# Fitting a helical minibinder to MazF

A protein surface that mixes oily side chains with charged ones poses two problems at once. A binder has to cover the nonpolar atoms closely enough to displace water, while leaving each charge either wet or paired. This site on the bacterial endoribonuclease MazF was such a surface, with leucine, isoleucine and valine bordered by arginines, acidic residues and a tyrosine. All structures and outcomes described here were predicted by computation, and none was measured.

Target sequence: MIEVRRGDVVLVAFPFVSESQVQRKRRPALVVQSDRYNRRRAAVIIAAITSSRAHQELPSKVAVAKDSPEGLSAGLKLDSVVDCQTLATVPREEIVRRLGRFSPEFMRIVDRALEDALGLTPPT

Starting binder, 65 residues: MTRKERIKSKVEANKRLKDEKVRAQLIEITDKAEEEELIDVIIFVLGVLNNPDDDHSGQIKMMLS

Backbone model:
Amino acid sequence: MIEVRRGDVVLVAFPFVSESQVQRKRRPALVVQSDRYNRRRAAVIIAAITSSRAHQELPSKVAVAKDSPEGLSAGLKLDSVVDCQTLATVPREEIVRRLGRFSPEFMRIVDRALEDALGLTPPT
Amino acid sequence: MTRKERIKSKVEANKRLKDEKVRAQLIEITDKAEEEELIDVIIFVLGVLNNPDDDHSGQIKMMLS
């Protein structure tokens, strides 16, 4: 079982149903659940990471260029978006491996995006 | 408004969540949280409000314990 920490970028085997069969796709995801919960739970809360080609510029979506310091540290192979509106709880067994991690500074940006996704950020 | 008050306001106003027991439990989780735990509450509340038909009972028990 892979240990994960908040800020880790992981490869997750997501289930989906196609033609009445359960299939799995491996997708990158960001561990957003704090480390105080990561030890106590069989499951981990993650934010979806998608390619930036499906982008819509929103405060709840954080763009990461694959060649940026953050993209390289995270092990991203594509220009990507951390989608803080798309959270999932996944069993730890579905985490295939760790790809990298984001810095604490980047995770503060993610925190603001998470707050925006819930609508807590006042309009300016 | 404090961050807790803002979170509770969003939980109270959400029209997709139909289960009033879950709504009350989200309010209790928010009230009990320490300031440094609020990001965890935000993450959990987001998951519930965006997936209101899922079974959250196990996670709710853990957050309240």

The binder's helix 3 lay across target Val32, Ile45, Leu87, Leu114 and Leu118. Helix 1 met the target from Glu115 to Leu120, and helix 4 rested against target Tyr37, Arg40 and Arg41. Each mutant was made from the best design so far, called the parent, and compared with it.

## Helix 3 and its surroundings

Changing binder glutamate 37 to alanine was predicted to weaken binding. The glutamate had only grazed target Arg36, whereas the alanine rested on target Tyr37. Binder Arg6 gained contact with target Leu120, but binder Asp40 lost its salt bridge to target Arg36. Removing an acid beside this arginine may have cost more than the new packing returned.

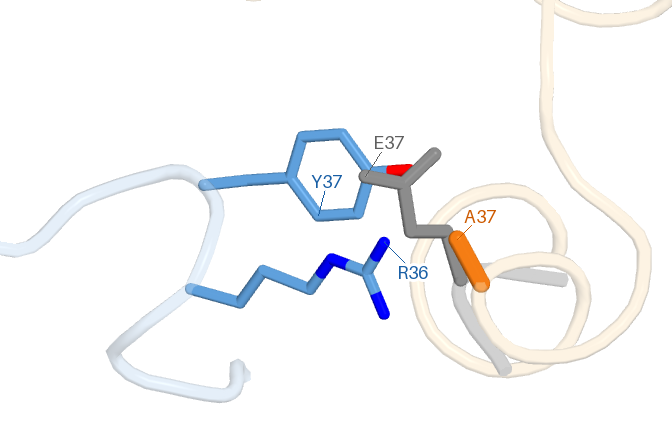
Binder glutamate 37 to alanine, with the old side chain in gray, the new one in orange, and target Arg36 and Tyr37 in blue. Throughout, dashed lines are the polar contacts of just the one model drawn; the text goes by what most predictions agree on, which may be fewer bonds.

A mutant combining leucine 46 to isoleucine with glutamine 59 to methionine was superior by the score, and became the parent. Binder Ile46 kept the contacts with target Leu87, Leu114 and Leu118 but no longer reached Ala117. Binder Met59 retained target Arg41 and added Tyr37. Methionine's flexible, sulfur-bearing chain suits aromatic rings, although neither substitution was tested alone.

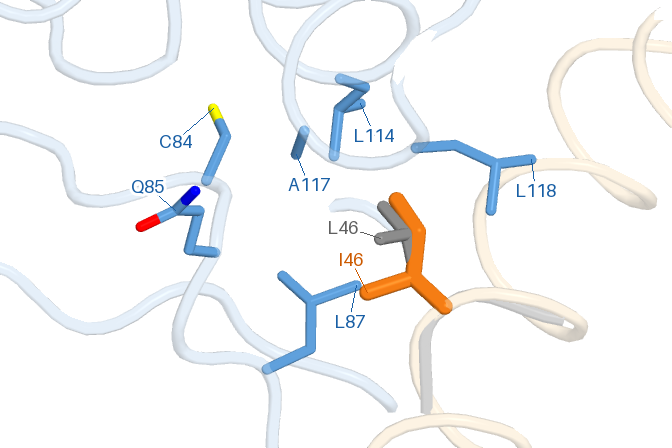
Binder leucine 46 to isoleucine, near target Leu87, Leu114, Ala117 and Leu118.

The substitution of isoleucine 43 to threonine was predicted to destabilize the complex greatly. The isoleucine had touched target Val32, Ile45 and Leu114. Threonine exchanged Leu114 for Leu87, while binder Asp40 drew closer to target Ser34 and lost its salt bridge. A smaller side chain bearing a hydroxyl probably covered this nonpolar patch poorly.

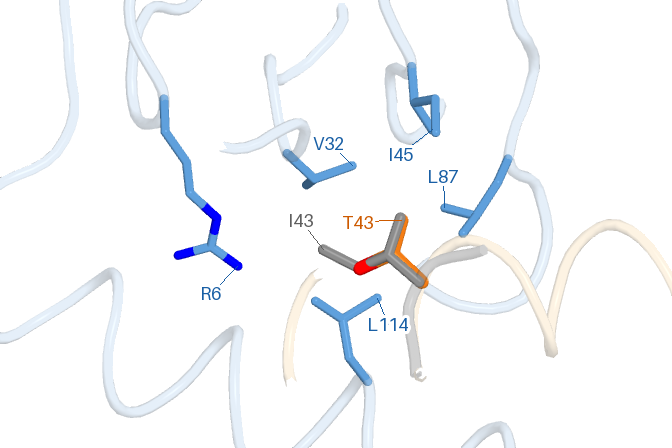
Binder isoleucine 43 to threonine, among target Val32, Ile45, Leu87 and Leu114.

With glutamate 35 changed to proline, the design was expected to be a far weaker binder. The glutamate had made no lasting target contact, yet the mutant could not be placed reliably on MazF. Proline lacks the backbone hydrogen that helices use for bonding, so it may have distorted helix 3.

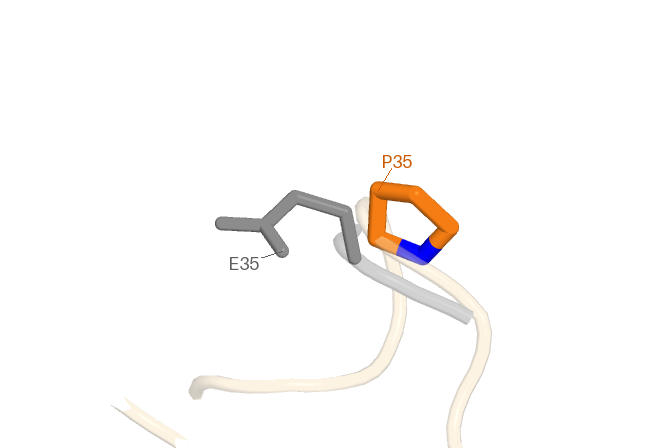
Binder glutamate 35 to proline, overlaid on the parent's pose, with no target residue close enough to draw.

Changing aspartate 19 to asparagine, in a binder loop, gave a mutant inferior by the score. The substitution removed a negative charge, but neither residue touched the target consistently, and the contacts offered no explanation.

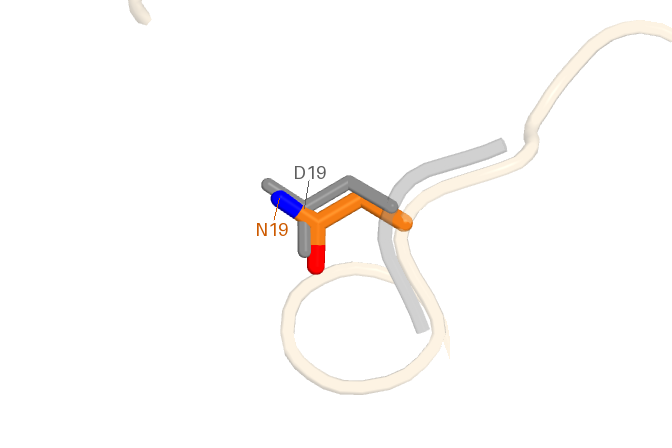
Binder aspartate 19 to asparagine, with no target residue within drawing range.

## The nonpolar floor and its rim

Together, glutamate 37 to isoleucine and isoleucine 43 to methionine were predicted to weaken binding sharply. In this parent, binder Glu37 formed a salt bridge with target Arg36, and binder Ile43 sat on target Val32, Ile45 and Leu114. The mutant had no dependable bound arrangement. The lost charge, the more flexible side chain at position 43, or both could have been responsible.

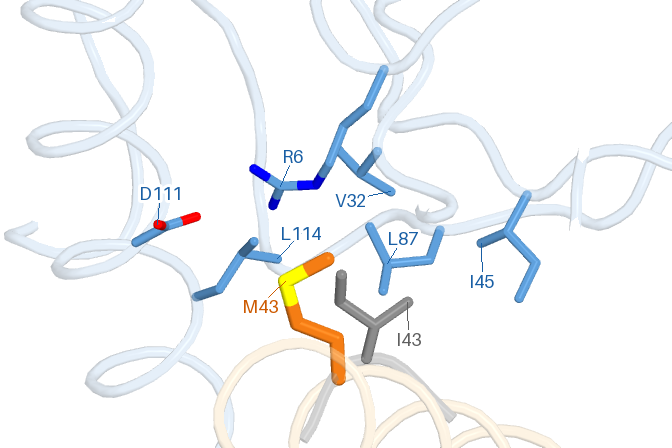
Binder isoleucine 43 to methionine, overlaid on the parent's pose near target Val32, Ile45 and Leu114.

The mutant carrying isoleucine 43 to tyrosine was about level with the parent by the score, and was not kept. The ring met target Ile45 and Leu87, giving up Val32 and Leu114, and the binder shifted. Its Arg6 gained target Leu120 and Pro122, while its Asp40 lost the salt bridge. Threonine had lost that bridge too, so tyrosine's larger nonpolar surface may have been what made it tolerable.

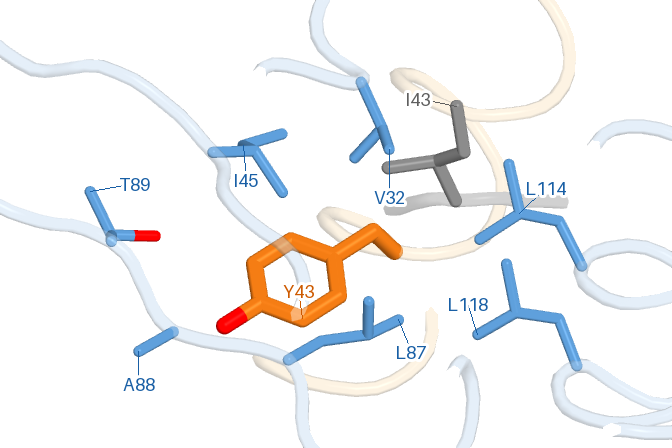
Binder isoleucine 43 to tyrosine, with target Val32, Ile45, Leu87 and Leu114.

Changing isoleucine 46 to phenylalanine was predicted to destabilize the complex severely. The isoleucine had fitted among target Leu87, Leu114 and Leu118, and with phenylalanine no trustworthy placement emerged. Being hydrophobic was evidently insufficient, perhaps because the rigid ring was too bulky for the space.

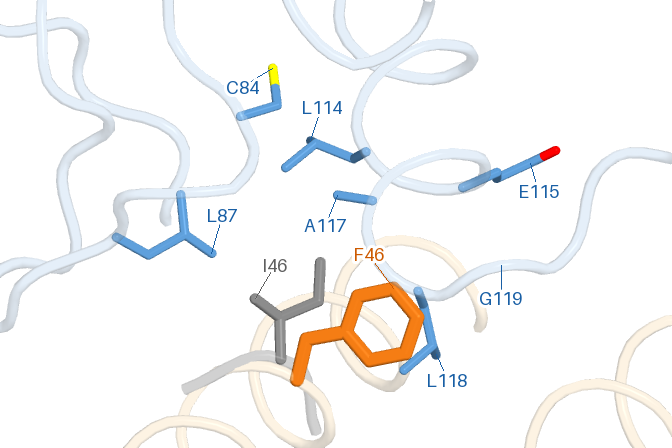
Binder isoleucine 46 to phenylalanine, overlaid on the parent's pose beside target Leu87, Leu114 and Leu118.

On helix 4, methionine 62 to alanine was expected to give a weaker binder. Methionine had lain against target Tyr37 and Arg41, which alanine scarcely reached. A new hydrogen bond from the backbone of binder Gly58 to target Arg41 apparently did not repay the lost packing.

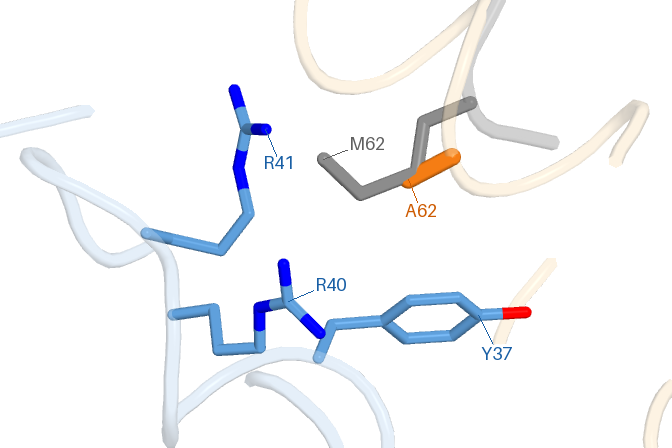
Binder methionine 62 to alanine, facing target Tyr37, Arg40 and Arg41.

The substitution of isoleucine 46 to histidine proved far inferior by the score. Histidine kept target Leu118 but lost Leu87 and Leu114, and binder Ile42 also parted from target Leu114. The salt bridge of binder Asp40 disappeared as well. A polar ring probably found little among these leucines to replace its hydrogen bonds with water.

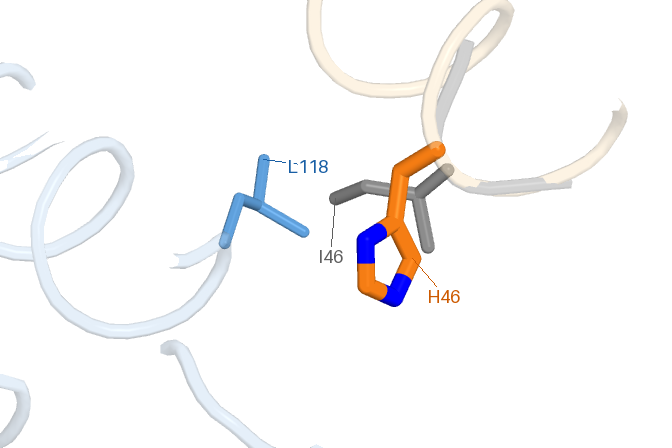
Binder isoleucine 46 to histidine near target Leu118, with the parent overlaid on the mutant's pose.

Pairing isoleucine 7 to valine with isoleucine 46 to serine was predicted to weaken binding greatly. Binder Ile7 had covered target Leu118 and Leu120, adjoining the leucines beneath binder Ile46, and the mutant's position on the target was uncertain. Both substitutions removed nonpolar surface, and serine added polarity, but their effects could not be separated.

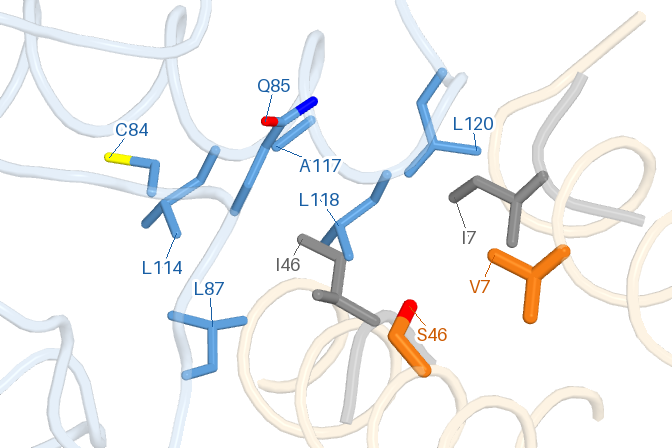
Binder isoleucine 7 to valine and isoleucine 46 to serine, with target Leu87, Leu114, Leu118 and Leu120.

A mutant with isoleucine 42 to leucine and methionine 59 to isoleucine was expected to be a much weaker binder. Binder Ile42 had touched target Leu114, Glu115, Leu118 and Leu120, while binder Met59 had spanned target Tyr37 and Arg41. No convincing complex was obtained. Since both substitutions preserved hydrophobicity, side-chain shape at one or both positions was the likelier cause.

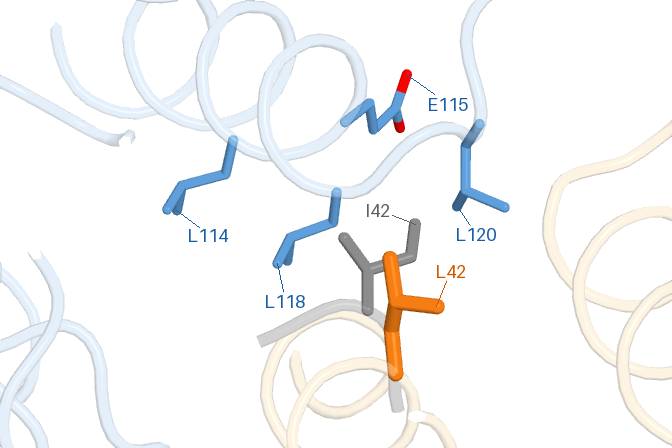
Binder isoleucine 42 to leucine, against target Leu114, Glu115, Leu118 and Leu120.

## Helix 1 and the middle of helix 3

Changing phenylalanine 44 to leucine was predicted to stabilize the complex, and this mutant became the parent. Neither side chain made steady contact with MazF, although binder Met59 gained a contact with target Gln33. Leucine may have altered how the binder's own helices settled together, but the contacts did not establish a cause.

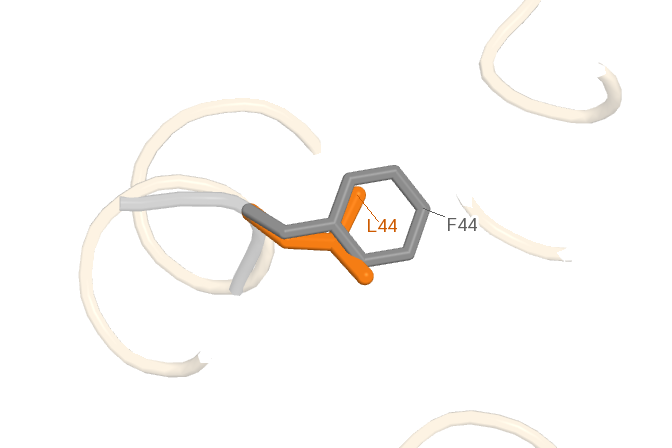
Binder phenylalanine 44 to leucine, with no target residue near enough to show.

On helix 1, arginine 6 to tyrosine was inferior by the score. The arginine had hydrogen-bonded to the backbone of target Leu120. Tyrosine bonded instead to the backbones of target Glu115 and Gly119 and leaned on Leu118 and Gly119, while binder Ile7 lost target Leu120. The new contacts may have been worth less than the hold on that leucine.

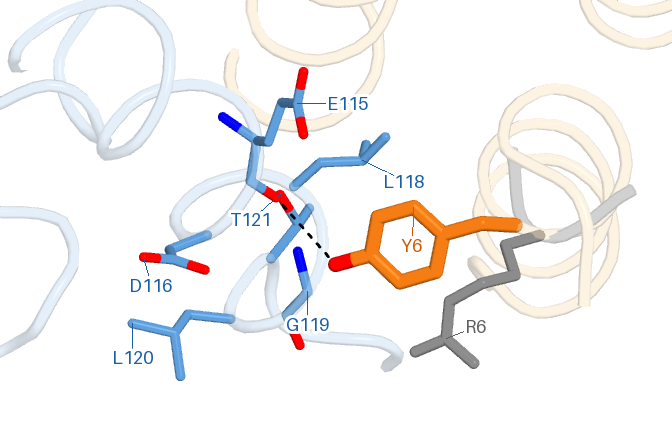
Binder arginine 6 to tyrosine, beside target Glu115, Leu118, Gly119 and Leu120.

Trimming isoleucine 42 to valine was predicted to weaken binding. Valine still met target Leu114, Glu115 and Leu118 but, one carbon shorter, fell short of Leu120. This again suggested that covering target Leu120 mattered.

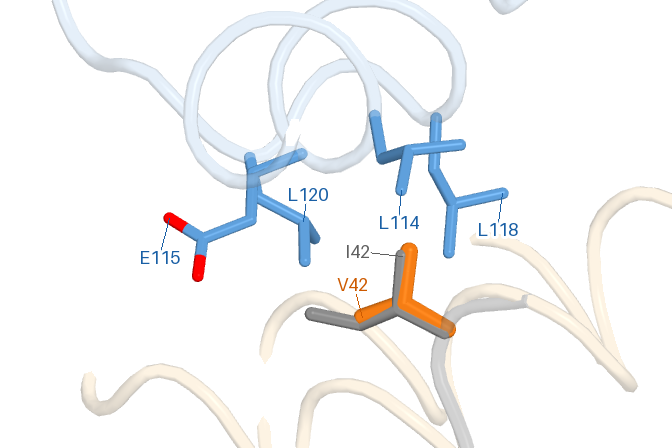
Binder isoleucine 42 to valine, with target Leu114, Glu115, Leu118 and Leu120.

The combination of isoleucine 39 to histidine and methionine 63 to valine was predicted to destabilize the complex greatly. Binder Ile39 had rested on target Asp111 and Leu114, whereas histidine met the target's Arg6. Binder Val63 preserved the contact with target Tyr37. The binder shifted, and helix 1 lost contacts with target Gly119 and Leu120. Binder Arg3 gained a salt bridge to target Asp111, but binder Arg6 approached the like charge of target Arg112. The pattern pointed toward histidine without isolating it.

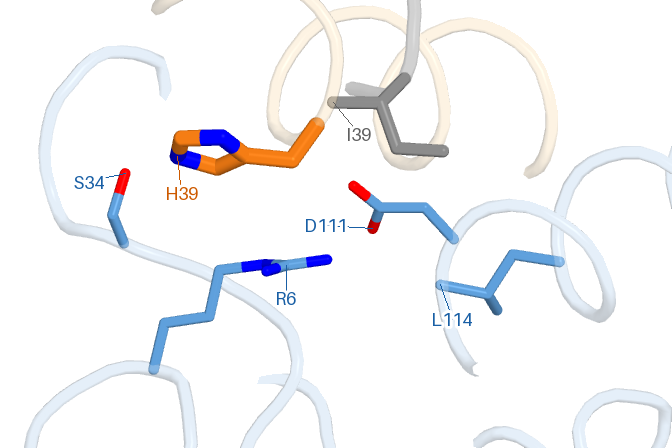
Binder isoleucine 39 to histidine, near target Arg6, Ser34, Asp111 and Leu114.

## The end of helix 3 and the target's strands

The substitution of glycine 47 to leucine was predicted to strengthen binding, and it was carried forward. Glycine had only brushed target Leu87, whereas leucine reached Ile45, Leu87 and Ala88. Binder Asn51 gained a hydrogen bond to the backbone of target Leu87, although binder Met59 left target Gln33. Leucine probably filled vacant space, and it also favors a helix more than glycine does.

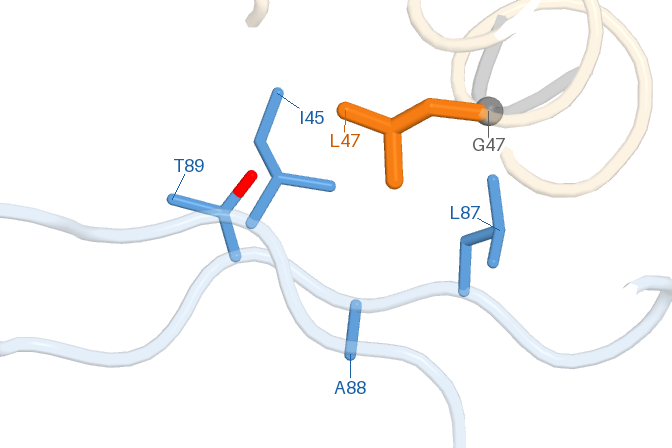
Binder glycine 47 to leucine, facing target Ile45, Leu87, Ala88 and Thr89.

With leucine 47 to alanine and leucine 49 to alanine, the design was expected to be a weaker binder. Binder Ala47 touched only target Ile45, and position 49 lost its faint contact with target Leu118. Despite new backbone hydrogen bonds elsewhere, binder Ile7 and Met59 also lost packing. This was consistent with a benefit from bulk at position 47, though position 49 may have contributed.

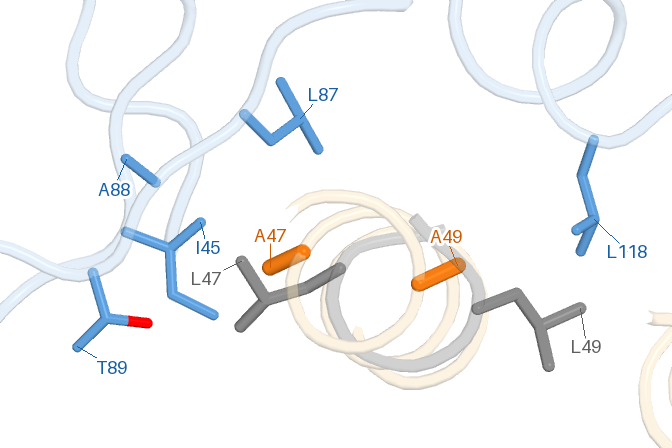
Binder leucine 47 to alanine and leucine 49 to alanine, with target Ile45, Leu87, Ala88 and Leu118.

A mutant joining isoleucine 43 to tyrosine with asparagine 50 to tryptophan was far inferior by the score. Binder Ile43 had covered target Val32, Ile45 and Leu114, and binder Asn50 had hydrogen-bonded to the backbone of target Gln85. The mutant could not be positioned with confidence. Tyrosine's earlier neutrality cast suspicion on tryptophan, but that comparison predated binder Leu44 and Leu47, which might have left less room for the ring.

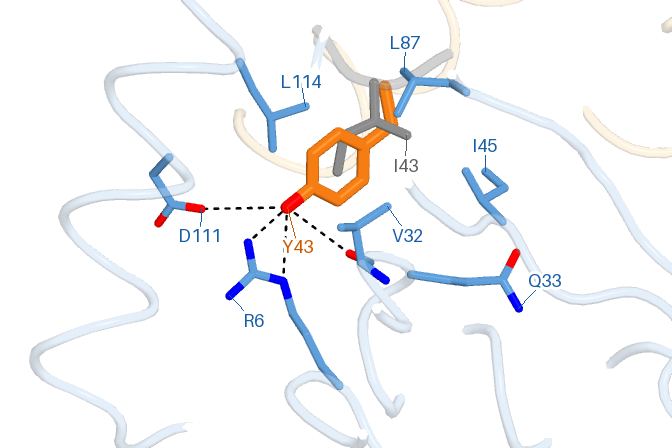
Binder isoleucine 43 to tyrosine, among target Val32, Ile45, Leu87 and Leu114.

## The whole interface

The best design carried leucine 46 to isoleucine, glutamine 59 to methionine, phenylalanine 44 to leucine and glycine 47 to leucine. It was far superior to the start by the score, and its interface was predicted with confidence.

Final sequence: MTRKERIKSKVEANKRLKDEKVRAQLIEITDKAEEEELIDVIILVILVLNNPDDDHSGMIKMMLS

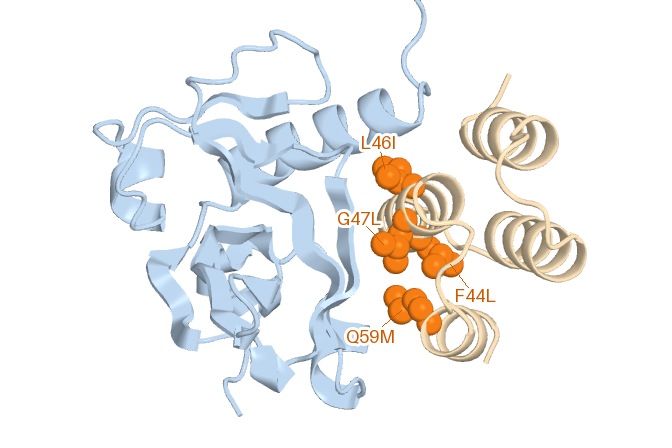
The final complex, with the target in pale blue, the binder in pale orange, and side chains that differ from the start as orange spheres.

The predictions favored a closely fitted aliphatic face on binder helix 3. Isoleucines at 39, 42, 43 and 46 covered the patch around target Leu114, and leucine at 47 extended that cover onto the strands. Leucine was also preferred to phenylalanine at binder position 44, outside the contact surface.

Around this core, the favored design placed methionines 59, 62 and 63 against target Tyr37, and its Arg6 and Ile7 against target Leu120. Polar partners lined the edge: binder Arg3 and Asp40 paired with target Glu115 and Arg36, and binder Asn50 and Asn51 bonded to the target backbone, although none of these was tested alone.

The predictions disfavored rings or polar side chains at binder position 46, a small polar residue at 43, shorter side chains at 42 or 62, and proline at 35. They also favored keeping binder Asp19 and Glu37, even where direct contact with the target was faint or absent.